Interviewer: What is the target, and how does the starting design sit on it?

Designer: The target is an MgtE magnesium transporter intracellular domain-containing protein from a Bacilli bacterium, and the design is a 67-residue minibinder. Every structure and binding effect here is computed, not measured.

Interviewer: The target reads: MDIKKIIPFLDDESLNLLVDKALEGKISESELVYALPFLSQEHITKVYQAIVEKRITFKIEVLLPFMSEALVEDLYSKVINKETDIIDEAVILPFLKPDKIKSMFINYINKL

The starting binder reads: SNNRELLKLLADFLIGAMALAENGSKEERDEFIKEIEEIEEEIKDDMDEEDKRIFEAMKLYIKKVLQ

The two are predicted to dock like this:
């Protein structure tokens, strides 16, 4: 069965199962990417946490366009604090909102 | 915004980029990037400011992966 063709038609229960299998390492990266537009933010958060915690080996970069502002900020914070090394901080910057970048800079400069 | 059609398009671009990074010639990679830019031009009036920012970020990532 070519699951990529049926992913757009899956209900929430089936998408939950797809995500569960992805977290078990049983779904390929290309299959997961095909599913990303249909996943809820709860699903995206679970996948994000699993990647950051190194429980699965998907490239975090493929998730970035689908991540909420809060998740992008969490990832950036972890990278600059050296809590994770899964991605170069420069790759994250384009996904941060301009207002957030400004506030992080202001906070940094005021602590000097 | 998180337009579902935009997100589907970005997923297709990512799939294509991963395949070309693994098995693509320089000519195929260059043509793929050109195709993305042509599609960007075609849909730019349908994207709000957030959509344009996300599209540009994805395009830059794909260009880096395929360089």
């Amino acid at each position: 069965m070519d699951i990529k063709k049926i992913i757009p038609f899956l209900d929430d229960e089936s998408l939950n199962l797809l995500v569960d299998k992805a977290l078990e390492g049983k779904i390929s990266e290309s299959e997961l990417v095909y599913a990303l537009p249909f996943l809820s933010q709860e699903h995206i958060t679970k996948v994000y946490q699993a990647i950051v915690e190194k429980r699965i080996t998907f490239k975090i970069e493929v998730l970035l366009p689908f991540m909420s502002e809060a998740l992008v900020e969490d990832l950036y914070s972890k990278v600059i604090n050296k809590e994770t090394d899964i991605i170069d901080e420069a790759v994250i910057l384009p996904f941060l909102k301009p207002d957030k970048i400004k506030s992080m800079f202001i906070n940094y400069i005021n602590k000097l | 915004s998180n337009n579902r059609e935009l997100l589907k398009l970005l997923a297709d671009f990512l799939i294509g980029a991963m395949a070309l990074a693994e098995n693509g010639s320089k000519e195929e990679r260059d043509e793929f990037i050109k195709e993305i830019e042509e599609i960007e031009e075609e849909i730019k009036d349908d994207m709000d400011e957030e959509d344009k920012r996300i599209f540009e970020a994805m395009k830059l990532y794909i260009k880096k992966v395929l360089q």

Designer: The binder's helix 1 lies along a largely nonpolar target patch of V33, Y34, P37 and F38. Its helix 3 meets the target's E61, P65 and the stretch from P94 to P98.

Interviewer: Take M18S+A57I. Binder M18 rests on target E29 and V33, and A57 on P94 and F95.

Designer: This variant ranks far worse, with no reliable binding pose. Isoleucine may crowd helix 3, or serine may give up useful contact.

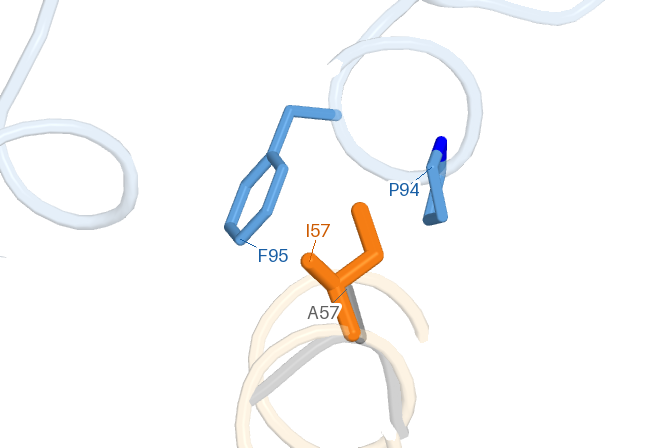
A57I overlaid on the earlier pose near target P94 and F95, with the old side chain gray, the new one orange and target residues blue. Throughout, dashed lines are the polar contacts of just the one model drawn; the text goes by what most predictions agree on, which may be fewer bonds.

Interviewer: What about I15M+M58E? Binder I15 covers target S30, V33 and Y34, while M58 meets P65.

Designer: The pair is predicted to be neutral. M15 keeps V33 and Y34, and E58 only grazes P65 and F95. Both sites seem to allow some variation.

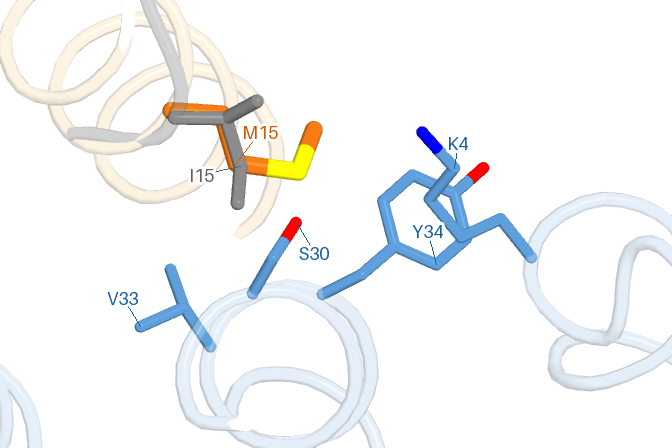
I15M with target S30, V33 and Y34.

Interviewer: In L10F+E50P, the old residues just brush target P65 and K97, respectively.

Designer: It ranks worse, and the pose is uncertain. Phenylalanine may be too bulky, or proline may disturb helix 3.

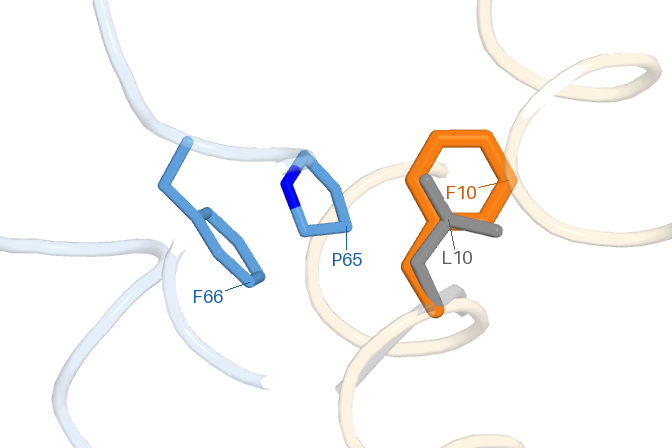
L10F beside target P65 and F66.

Interviewer: And A57G, removing the methyl group that meets target P94 and F95?

Designer: That ranks far better and becomes the template, the design that further edits build on. G57 hardly contacts either residue. Glycine usually costs helix stability, but here it probably lets helix 3 settle against the target without crowding.

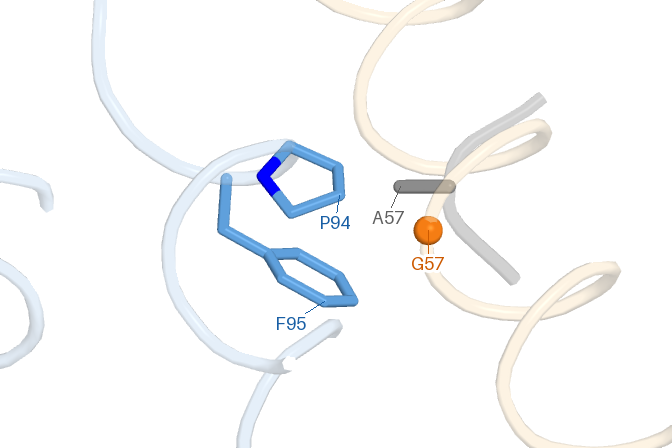
A57G opposite target P94 and F95.

Interviewer: How about I15V+K64M? Binder I15 sits on target S30, V33 and Y34, and K64 skims V91.

Designer: The pair is predicted to be beneficial and joins the template. V15 keeps all three contacts, M64 packs against V91, and binder L14 gains target F66. Uncharged methionine plausibly suits a valine neighbor better than lysine does, though either edit could be responsible.

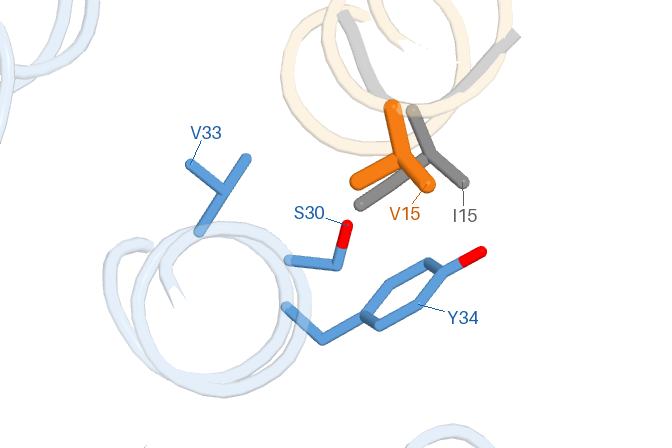
I15V against target S30, V33 and Y34.

Interviewer: A11P changes a binder alanine lying against target V33 and P37.

Designer: The prediction is strongly deleterious, with no dependable pose. Proline lacks the backbone hydrogen a helix needs, so it probably distorts helix 1 in the middle of the contact face.

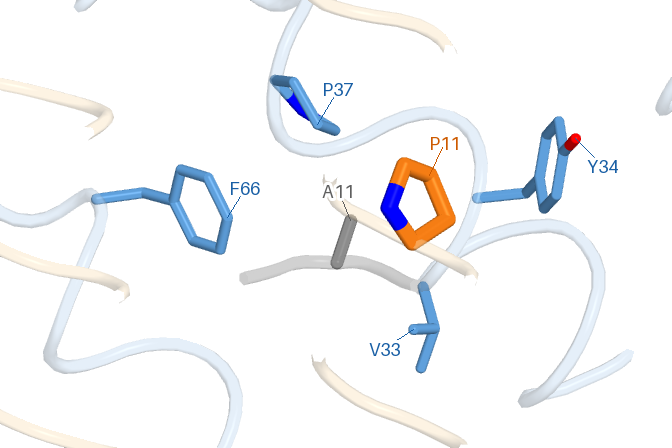
A11P among target V33, Y34, P37 and F66.

Interviewer: L10I+A11E edits that alanine along with L10, which lightly touches target P65 and F66.

Designer: It ranks far worse, again without a trustworthy pose. Glutamate would push a larger, charged group against V33 and P37, a likely mismatch, although isoleucine may contribute.

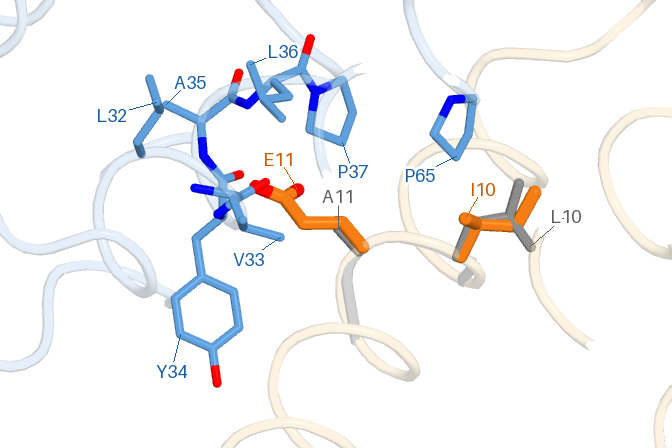
L10I+A11E overlaid on the earlier pose, near target V33, P37 and P65.

Interviewer: What does L14I+L60M do? Binder L14 contacts target V33 and F66, and L60 grazes P94.

Designer: The ranking is essentially unchanged, so the template stays. I14 trades F66 for V62, and M60 makes no lasting contact. Elsewhere the binder gains packing on P65 and F95 but loses it on K97 and V91, which may balance out.

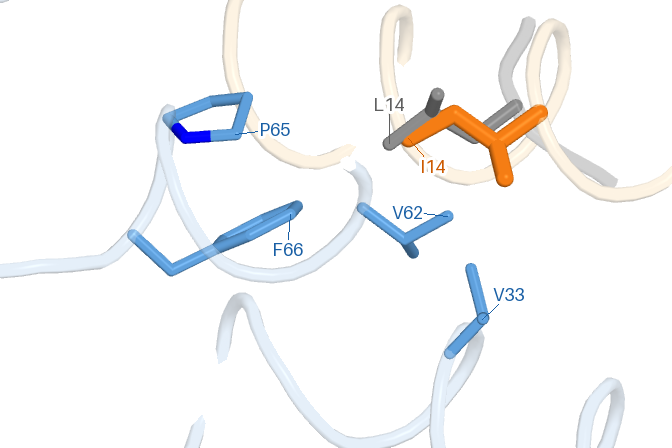
L14I amid target V33, V62, P65 and F66.

Interviewer: Consider L10M+R53E. Binder L10 brushes target P65 and F66, while R53 lies against K97 and P98.

Designer: This is predicted to be strongly deleterious. E53 forms a salt bridge with K97 and M10 reaches P37, but the binder shifts. Its R4 loses a hydrogen bond to the P37 backbone, L7 leaves F66 and K8 leaves P37. The new charge pair apparently cannot repay those losses.

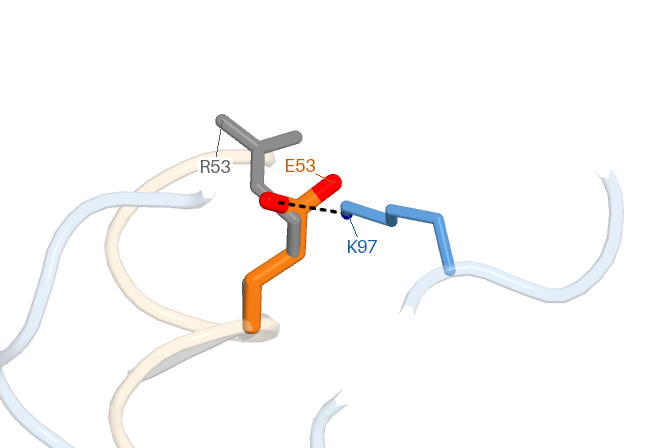
R53E near target K97, with the old binder overlaid on the new pose.

Interviewer: G57A restores the methyl where binder glycine scarcely meets target P94 and F95.

Designer: The variant ranks far worse. A57 packs on both residues again, yet that contact probably holds the helix away from its preferred seat. More contact need not mean a better fit.

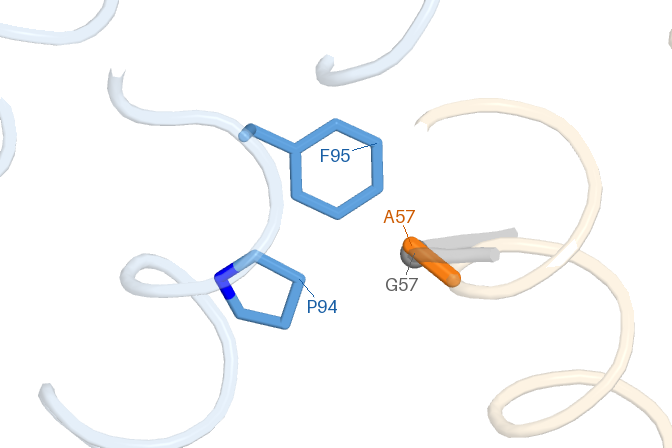
G57A facing target P94 and F95.

Interviewer: And K8I+M58V? Binder K8 lies on target P37 and F38, and M58 now only skims P65 and F95.

Designer: It ranks better, and both edits enter the template. I8 keeps P37 and F38, V58 packs against P65 and F95, and binder Y61 gains V62, although L14 loses V33 and R53 loses its packing on K97. Compact nonpolar side chains likely suit these proline and phenylalanine rings, but the credit cannot be divided.

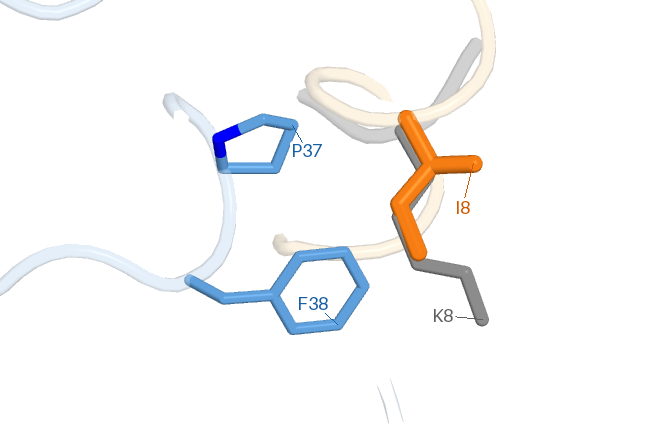
K8I against target P37 and F38.

Interviewer: In D12R+R53Y, binder D12 starts with a salt bridge to target K4, while R53 rests on P98, near the similarly charged K97.

Designer: The predicted effect is strongly deleterious. R12 gives up the bridge and just grazes Y34, while Y53 keeps P98. Losing the charge pair may hurt, but so may the tyrosine.

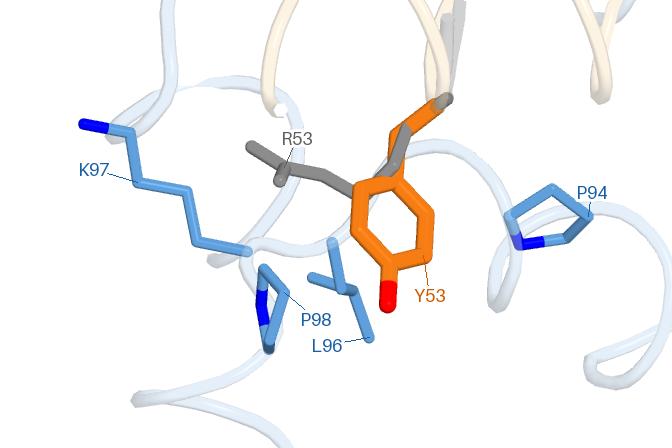
R53Y beside target P94, K97 and P98.

Interviewer: What about L14F+M18L? Binder L14 touches target F66, and M18 touches E29 and S30.

Designer: That is predicted to be neutral and is not kept. F14 spans V62, P65 and F66, and L18 meets E29 and K59. Binder L7 and I54 gain contacts, while Y61 loses V62. There seems to be room for a ring, without a clear benefit.

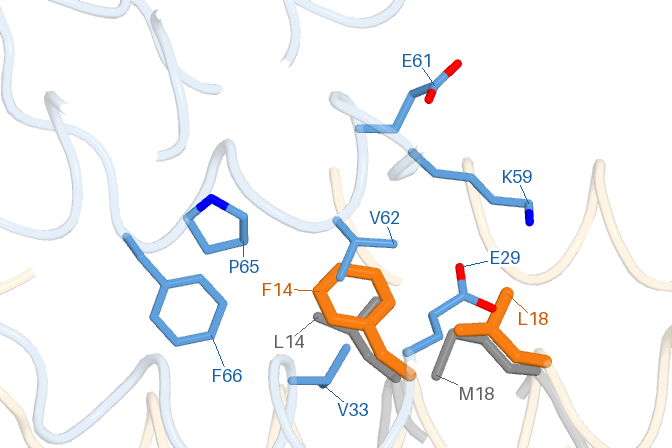
L14F+M18L near target E29, K59, V62, P65 and F66.

Interviewer: L14V+V15A trims the binder residues lying on target F66 and on S30, V33 and Y34.

Designer: It ranks far worse. V14 moves to V33 and V62, and A15 keeps only Y34. Binder D12 also loses its bridge to K4, and V58 loses F95. Shrinking both neighbors probably leaves the interface underfilled.

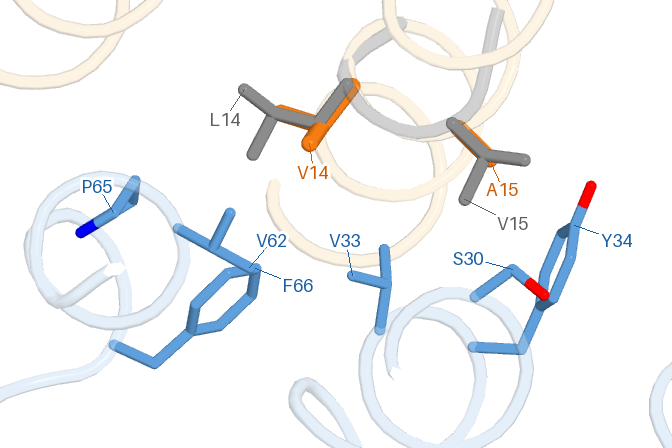
L14V+V15A with target S30, V33, Y34, V62 and F66.

Interviewer: Y61R replaces the binder tyrosine that packs on the target's E61 and V62.

Designer: The edit is predicted to be strongly deleterious, leaving no convincing pose. Arginine could in principle pair with the glutamate, but the ring's broad packing surface seems to matter more.

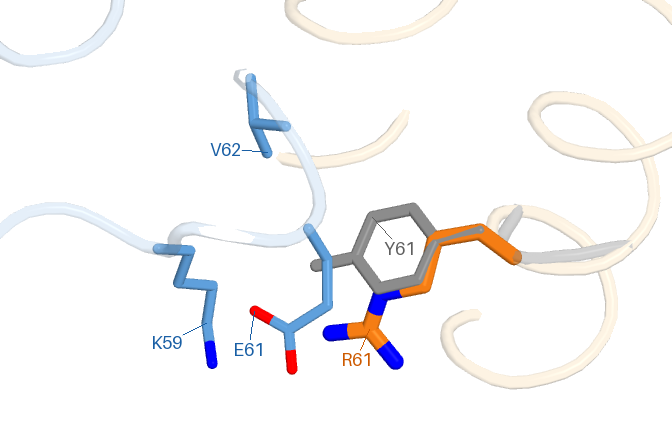
Y61R overlaid on the earlier pose, near target K59, E61 and V62.

Interviewer: And R53Y alone, where the binder arginine touches target P98 close to K97?

Designer: It ranks far worse, so this edit is damaging even without D12R. Y53 packs on K97 and the pose moves: binder R4, L7 and I8 lose F38, F66 and P37, landing on target F9, F38 and P8. Arginine may help hold the binder in register, though its contacts don't show how.

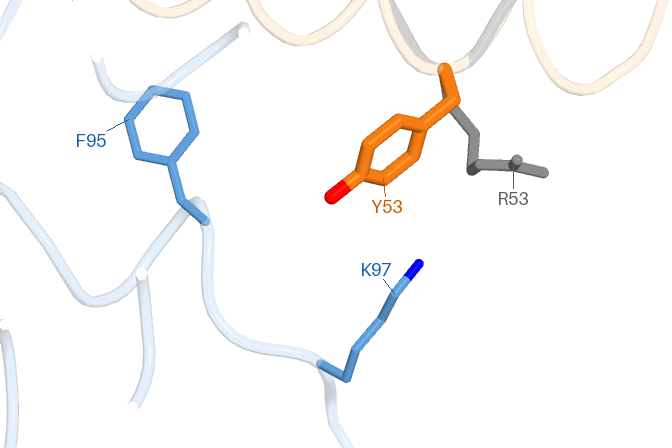
R53Y near target F95 and K97, with the old binder overlaid on the new pose.

Interviewer: How does R4Y+I8V fare? Binder R4 lies on target F38, and I8 on P37 and F38.

Designer: The pair ranks worse. Both new residues keep the same partners, so the contacts don't explain the drop.

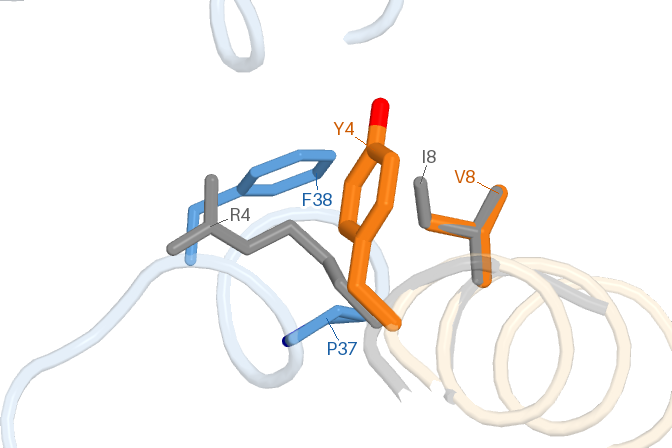
R4Y+I8V against target P37 and F38.

Interviewer: Which design comes out best overall?

Designer: The template carrying K8I+I15V+A57G+M58V+K64M. It ranks far better than the start, and its interface is confidently predicted.

Its sequence is: SNNRELLILLADFLVGAMALAENGSKEERDEFIKEIEEIEEEIKDDMDEEDKRIFEGVKLYIKMVLQ

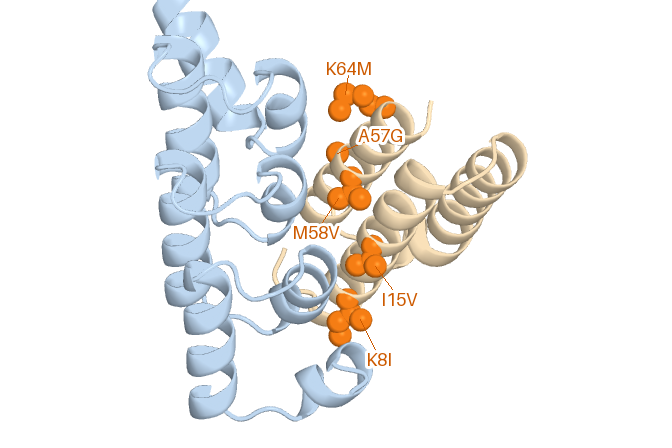
The final complex, with the target pale blue, the binder pale orange and side chains that differ from the start as orange spheres.

Interviewer: So what does this target want from a binder?

Designer: The predictions favor a close, mostly nonpolar fit across two helices. On binder helix 1, that means L7 and I8 around target P37, a small A11, and enough bulk at 14 and 15 to cover F66, V33 and Y34. R4 meets target F38, D12 pairs with K4, and M18 rests on E29 and S30.

On helix 3, the clearest preference is glycine at 57, opposite target P94 and F95. Around it, the predictions favor I54 and V58 on P65, aromatic Y61 on the target's E61 and V62, M64 on V91, and R53 on P98 despite the nearby K97. The edits at 8, 15, 58 and 64 are supported only as pairs.

They argue against even a methyl at binder 57, proline or probably charge at 11, and shrinking 14 and 15 together. Every variant changing L10 also ranks worse, though always with a second edit. Finally, they disfavor replacing R53 or Y61 merely to improve charge matching, since those variants shift or lose the pose.